Side-chain replacements in a nanobody designed against a Rhodococcus hoagii protein

The target is a DUF2197 domain-containing protein from Rhodococcus hoagii.

Target sequence: MRKFLPYFSTRRGAARVYHNFLDCPAGMRIARADREPGVGPDGLAYPQCEQCAAWDDKIAQSRSALHRWLESE

Starting nanobody, numbered sequentially along the chain: EVQLVESGGGLVQPGGSLRLSCAASRFSISSHIMYWVRQAPGKGLEWVSEIHPVSGSTKYPDSVKGRFTISRDNAKNTLYLQMNSLRPEDTAVYYCAAPVLEVDASLDATLFFYRGQGTLVTVSS

Predicted complex (target, then binder):
Amino acid sequence: MRKFLPYFSTRRGAARVYHNFLDCPAGMRIARADREPGVGPDGLAYPQCEQCAAWDDKIAQSRSALHRWLESE
Amino acid sequence: EVQLVESGGGLVQPGGSLRLSCAASRFSISSHIMYWVRQAPGKGLEWVSEIHPVSGSTKYPDSVKGRFTISRDNAKNTLYLQMNSLRPEDTAVYYCAAPVLEVDASLDATLFFYRGQGTLVTVSS
Repeated sequence: MRKFLPYFSTRRGAARVYHNFLDCPAGMRIARADREPGVGPDGLAYPQCEQCAAWDDKIAQSRSALHRWLESE
Repeated sequence: EVQLVESGGGLVQPGGSLRLSCAASRFSISSHIMYWVRQAPGKGLEWVSEIHPVSGSTKYPDSVKGRFTISRDNAKNTLYLQMNSLRPEDTAVYYCAAPVLEVDASLDATLFFYRGQGTLVTVSS
């Protein structure tokens, strides 16, 4: 998984979320012409995409996972 | 597959400095959290630094804070550890480590760790 700067879709009717992973499936479906950097339009802050949030949670746990991995090595 | 290759280790006197390098292949260090860990003779592995993806935020345990600096060169896909004011207790094999999130078909993510062969740092008079 590849963490990236936030982006969102400007397409009418698109889900009102931002993504911060390049390989998020929903984020990957955003056509280049519809993709805008940031967390939302005109100073609005969209909520984070649920998949991106789950992946960020895994990364936030990475030091605890590192300690477990170090003990098993 | 992911490859990490550490280099730059050697013999140095107490108070000296070394810069370690970790060349990464087949993944981007700028998109992943990266660690330096070390293993002193007869001891377990110990975390010594981390650098976060995108922001480049860094963290250190108290034992090395102020003396060690983790950094990266995204164009060269290379991680560095600058070690200053070295002490005999810093003697260890140093490894860079990369936790990689692997996504299965159900979008479940599992965290796997890769490390290189290590590079030996000896701090002795």

All structures here are computer models, and the effects on binding are predicted from them rather than measured.

The first trial makes the replacements I33L+Y35R in CDR1 of the starting nanobody, which serves as the reference, and is predicted to diminish binding. In the reference, I33 grazes target S62, while Y35 lies against target S62 and L66 and hydrogen-bonds to S62 and the backbone of R63. Arginine would exchange that ring for a positive charge near target R63, but the variant has no reliable pose to confirm such a conflict.

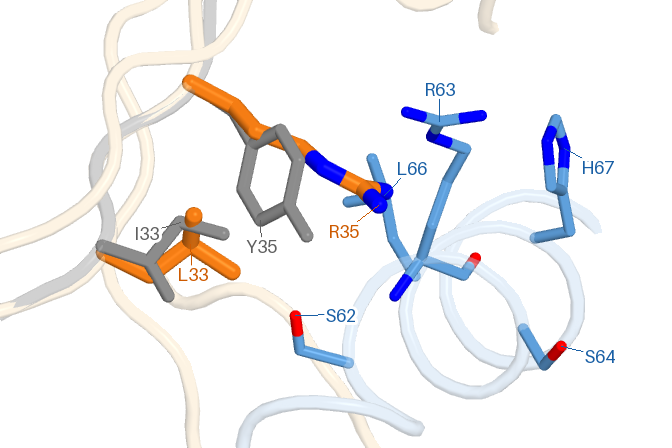
Y35R and I33L laid onto the reference pose near target S62, R63, S64, L66 and H67, with old side chains gray, new ones orange and target residues blue. The close-ups each come from a single predicted structure, whose polar contacts are dashed; the text follows the consensus of the predictions, so the two can differ.

Y35L+F113I is also expected to hurt. The binder's F113, in CDR3, rests against A65, L66 and W69 on a target helix. Both replacements stay hydrophobic but give up an aromatic ring, suggesting that greasiness alone is not enough, although the new contacts are uncertain.

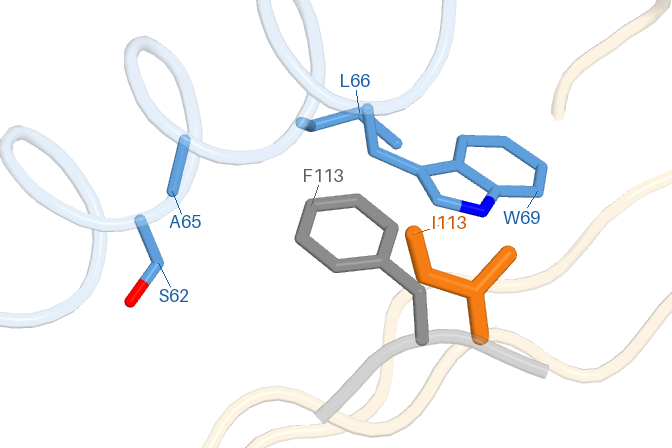
F113I beside target S62, A65, L66 and W69.

Pairing CDR2 and CDR3 replacements in P53Y+F113M gives a predicted loss. The compact proline against target K3 becomes a bulky ring, and the ring against target W69 becomes a flexible chain. Either could be responsible, and the variant cannot be placed with confidence.

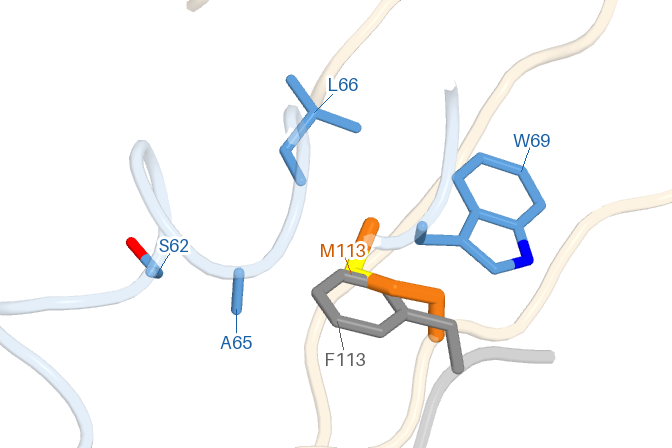
F113M beside target S62, A65, L66 and W69.

L111Q, in CDR3, is predicted to be harmful. Leucine sits against target S62. Although glutamine could in principle hydrogen-bond to a serine, no dependable pose emerges, and the result suggests that nonpolar cover suits this spot better.

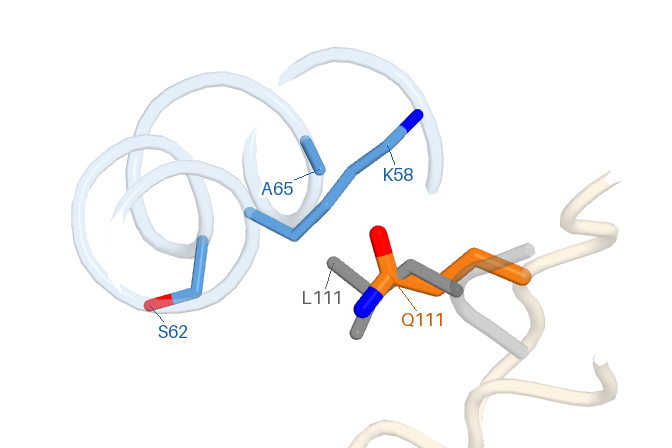
L111Q laid onto the reference pose near target K58, S62 and A65.

Y35D is expected to reduce affinity. An acid near target R63 might seem attractive, but the tyrosine bonds to that residue's backbone, not its charged tip. Aspartate is probably too short to do the same or to cover target L66, though its placement is unresolved.

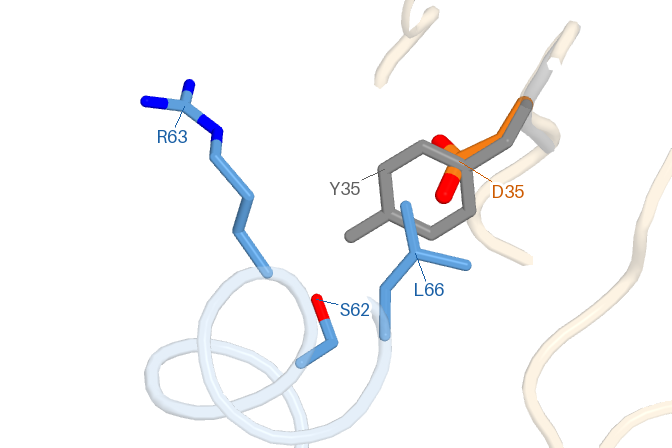
Y35D laid onto the reference pose near target S62, R63 and L66.

The next trial, P53S+L101P, is predicted to diminish binding. L101, in CDR3, nestles against target M1, K58 and I59, and its backbone hydrogen-bonds to that of M1. Proline lacks an amide hydrogen and constrains the chain, so it could disrupt this pairing. Without a trustworthy pose, however, the serine near target K3 cannot be cleared of blame.

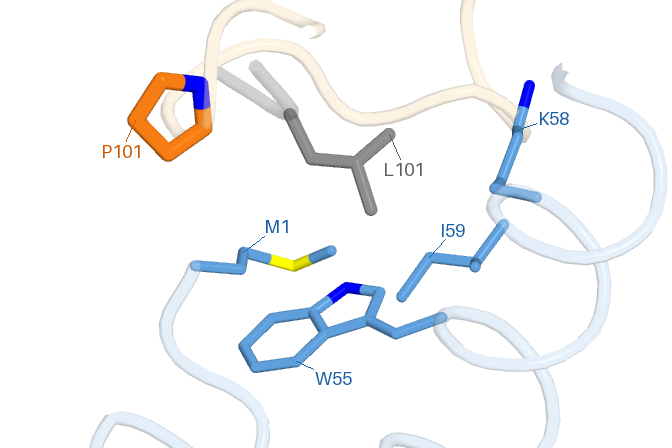
L101P laid onto the reference pose near target M1, W55, K58 and I59.

Y35H brings a predicted loss. Histidine is aromatic and can form hydrogen bonds, but it is shorter and more polar than tyrosine. Its contacts are uncertain; it may be unable to span target S62, R63 and L66 in the same way.

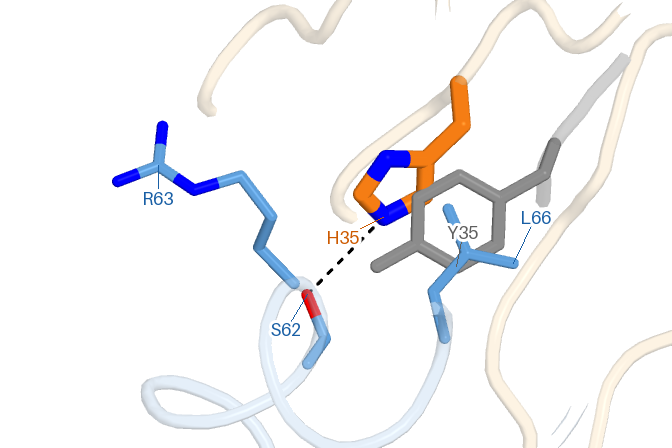
Y35H beside target S62, R63 and L66.

P53D is predicted to be harmless, with no advantage over the reference. Aspartate might pair with target K3, which the proline touches, but the modelling gives no reliable pose to show a salt bridge. Proline stays.

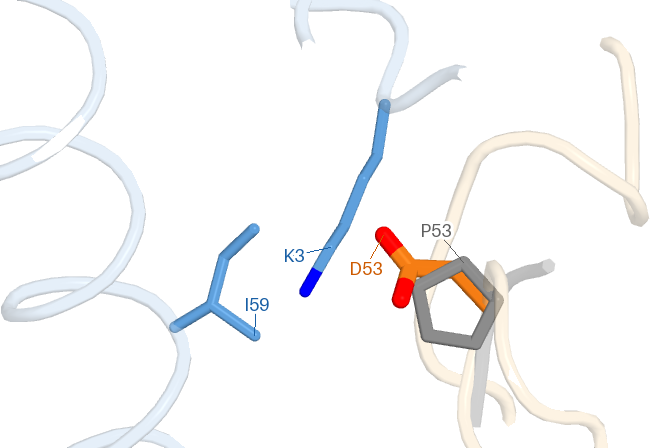
P53D laid onto the reference pose near target K3 and I59.

With Y35Q, affinity is expected to fall. Glutamine offers hydrogen-bonding groups but no broad ring to lay against target S62 and L66. The pose is unsettled, yet the outcome suggests that polar groups alone cannot stand in for tyrosine.

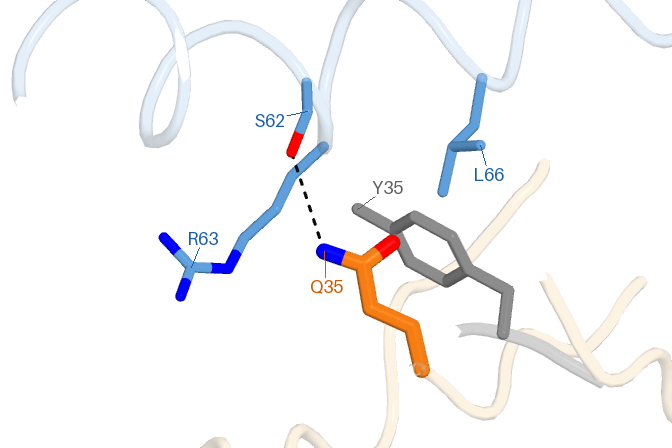
Y35Q beside target S62, R63 and L66.

P53N leaves predicted binding about the same and is not kept. Whether asparagine preserves the contact with target K3 is unclear. Together with P53D, it suggests that this position tolerates small polar residues.

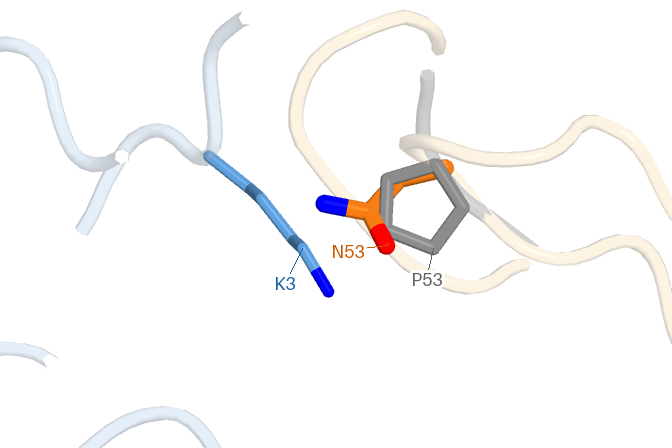
P53N laid onto the reference pose near target K3.

I33L, now on its own, is predicted to be harmful. Isoleucine only brushes target S62, and leucine yields no secure pose, so the contacts do not explain the result. Moving the side chain's branch point may disturb local packing.

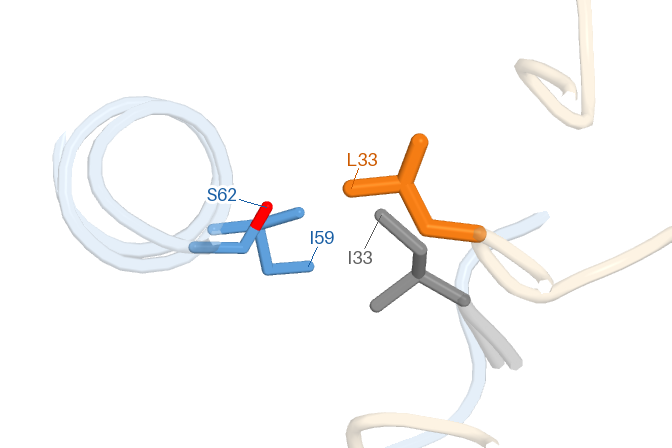
I33L beside target I59 and S62.

V54I, in CDR2, is expected to make little difference. Isoleucine meets target K3, F4 and L5 just as valine does, so the extra carbon seems to add little. The binder's L101 picks up a contact with target W55, but the starting design remains the reference.

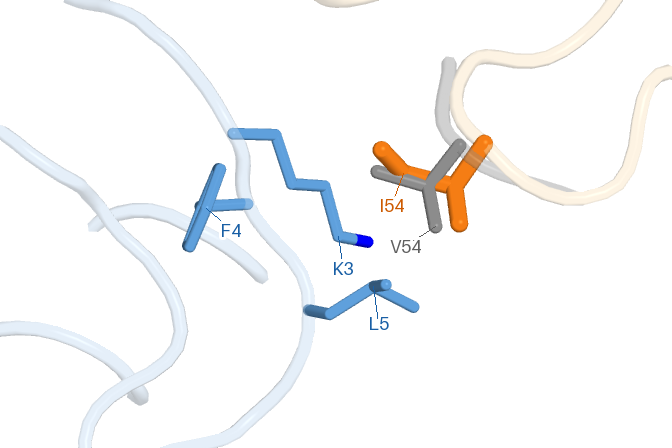
V54I beside target K3, F4 and L5.

I33V is predicted to boost binding, and the variant becomes the reference. Valine lightly touches target I59 as well as S62. Elsewhere, binder L101 gains contact with target W55, while the hydrogen bonds from Y35 to target S62 and from the A109 backbone to target K58 disappear. This mixed exchange does not clearly explain the gain. Unlike leucine, valine keeps isoleucine's branch next to the backbone, and its smaller size may ease the fit.

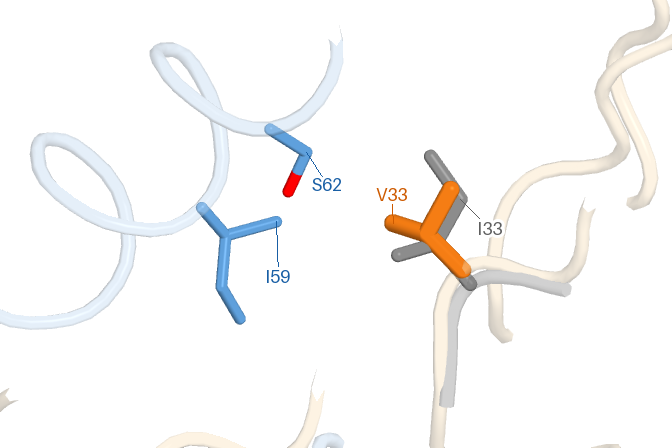
I33V beside target I59 and S62.

Adding P99A in CDR3 gives a large predicted gain, and it is carried forward. Alanine, like proline, only skims target S62. The changes lie elsewhere: binder Y35 recovers its hydrogen bond to S62, while V37 and A97 lose contact with target L66 and W69, respectively. Removing the proline ring may let the loop settle more favorably, though the contacts alone do not account for so large an effect.

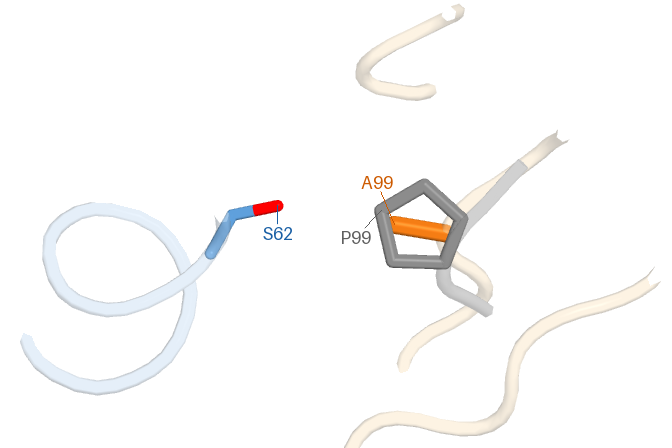
P99A beside target S62.

S106N is predicted to be neutral and is set aside. Neither residue at this CDR3 position makes lasting contact with the target. The one new feature is that binder K59 lies close to the likewise positive target R63, as it does in the starting design.

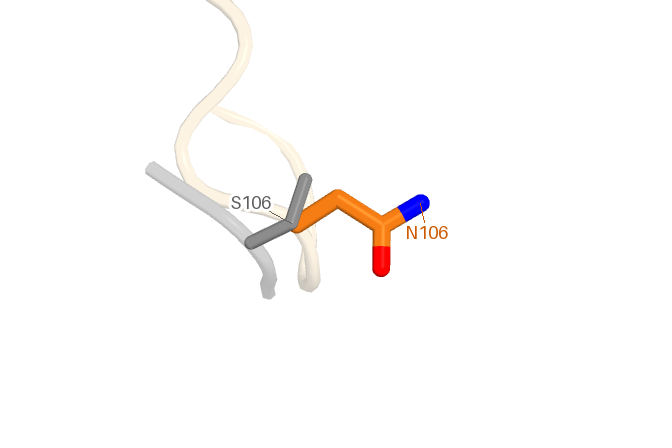
S106N, with no target residue close enough to be drawn.

Y35W+P53N is expected to reduce affinity sharply. Tryptophan is bulkier than tyrosine and lacks its hydroxyl, so it may not fit among target S62, R63 and L66. Because P53N alone is neutral in the starting design, suspicion falls on Y35W, although it is not tested separately and the pose is unreliable.

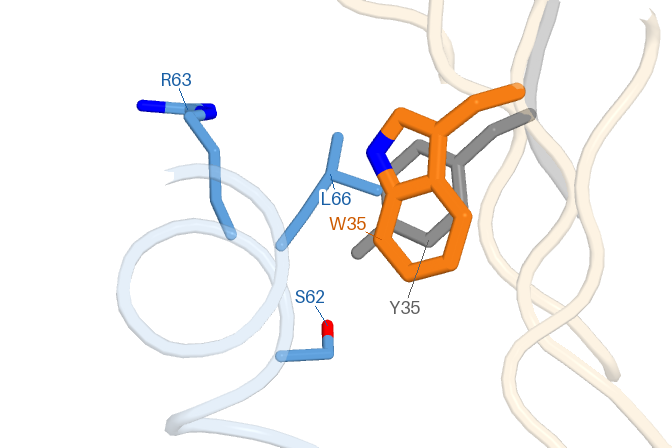
Y35W beside target S62, R63 and L66.

H52Q+K59D, both in CDR2, is predicted to be helpful, and the pair joins the reference. Where lysine makes only glancing contact with target R63, aspartate lies against it and forms a salt bridge, alongside the one from binder E50. Q52 just reaches target I59, whereas histidine has no steady partner, and binder V37 regains target L66. The charge reversal is a plausible cause, but the trial does not separate the two replacements.

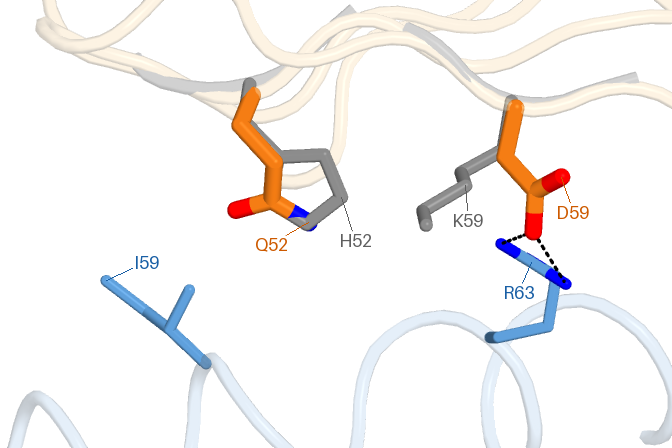
K59D and H52Q beside target I59 and R63.

E50R+F113H produces a large predicted loss. Arginine removes an acid that bridges to target R63 and puts a like charge in its place, while histidine brings polarity to the hydrophobic patch of target A65, L66 and W69. Both could hurt, but there is no credible pose to show how.

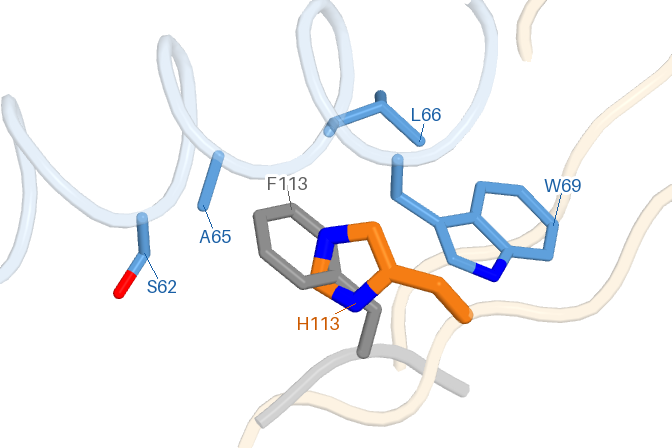
F113H beside target S62, A65, L66 and W69.

L101V+D108A, in CDR3, is predicted to diminish binding and is not kept. Valine retains the backbone hydrogen bond to target M1 and the packing against M1 and K58, but no longer reaches W55. Binder V103 also loses target M1, although L111 gains target K58. Position 108 has no steady target contact before or after, which points toward the shorter side chain at 101 without excluding an effect of D108A on loop shape.

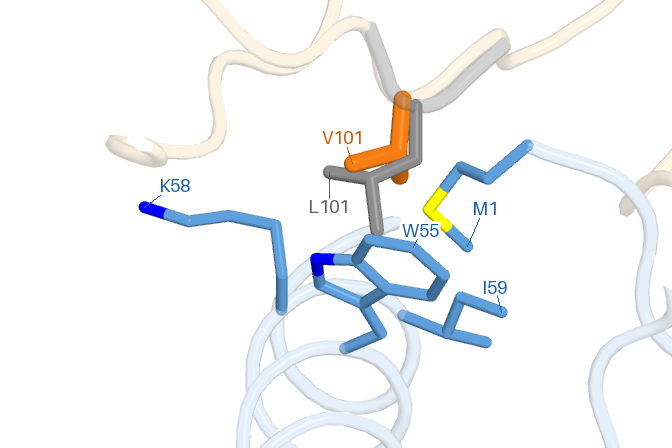
L101V beside target M1, W55, K58 and I59.

The best design overall carries I33V+H52Q+K59D+P99A. Its interface is modelled with confidence, and it is predicted to bind far better than the starting nanobody.

Final sequence: EVQLVESGGGLVQPGGSLRLSCAASRFSISSHVMYWVRQAPGKGLEWVSEIQPVSGSTDYPDSVKGRFTISRDNAKNTLYLQMNSLRPEDTAVYYCAAAVLEVDASLDATLFFYRGQGTLVTVSS

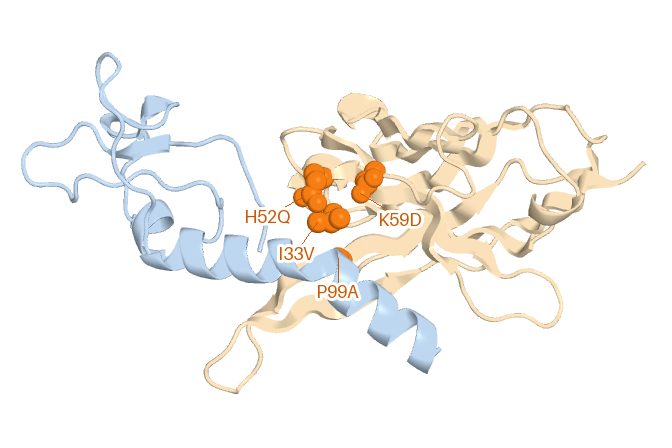
The whole final complex, with the target pale blue, the binder pale orange and the side chains changed by I33V+H52Q+K59D+P99A as orange spheres.

The predictions favor a binder that covers the target's helical face with aromatic and aliphatic side chains. Binder Y35, combining a ring against target L66 with hydrogen bonds to S62 and the R63 backbone, is preferred to every alternative tried. Leucine is favored over glutamine at 111, against target S62. F113 covers target A65, L66 and W69, and every variant lacking it fares worse, though each carries a second replacement. Framework residues V37, L45, W47 and R115 extend the modelled interface as far as target E73 but are untested.

Around target R63, the predictions favor acids at binder positions 50 and 59. At the target's N-terminus, they favor designs that keep the backbone hydrogen bonds from binder S31 to K3 and from L101 to M1, with a side chain at 101 long enough to reach target W55 and valine or isoleucine at 54. Lightly contacting binder positions matter too, with valine preferred at 33 and alanine at 99, whereas 53 and 106 accept small polar residues without benefit. The replacements to avoid are those at Y35, leucine at 33 and glutamine at 111, and, on the evidence of paired changes only, a positive charge at 50, proline or valine at 101, and loss of the phenyl ring at 113.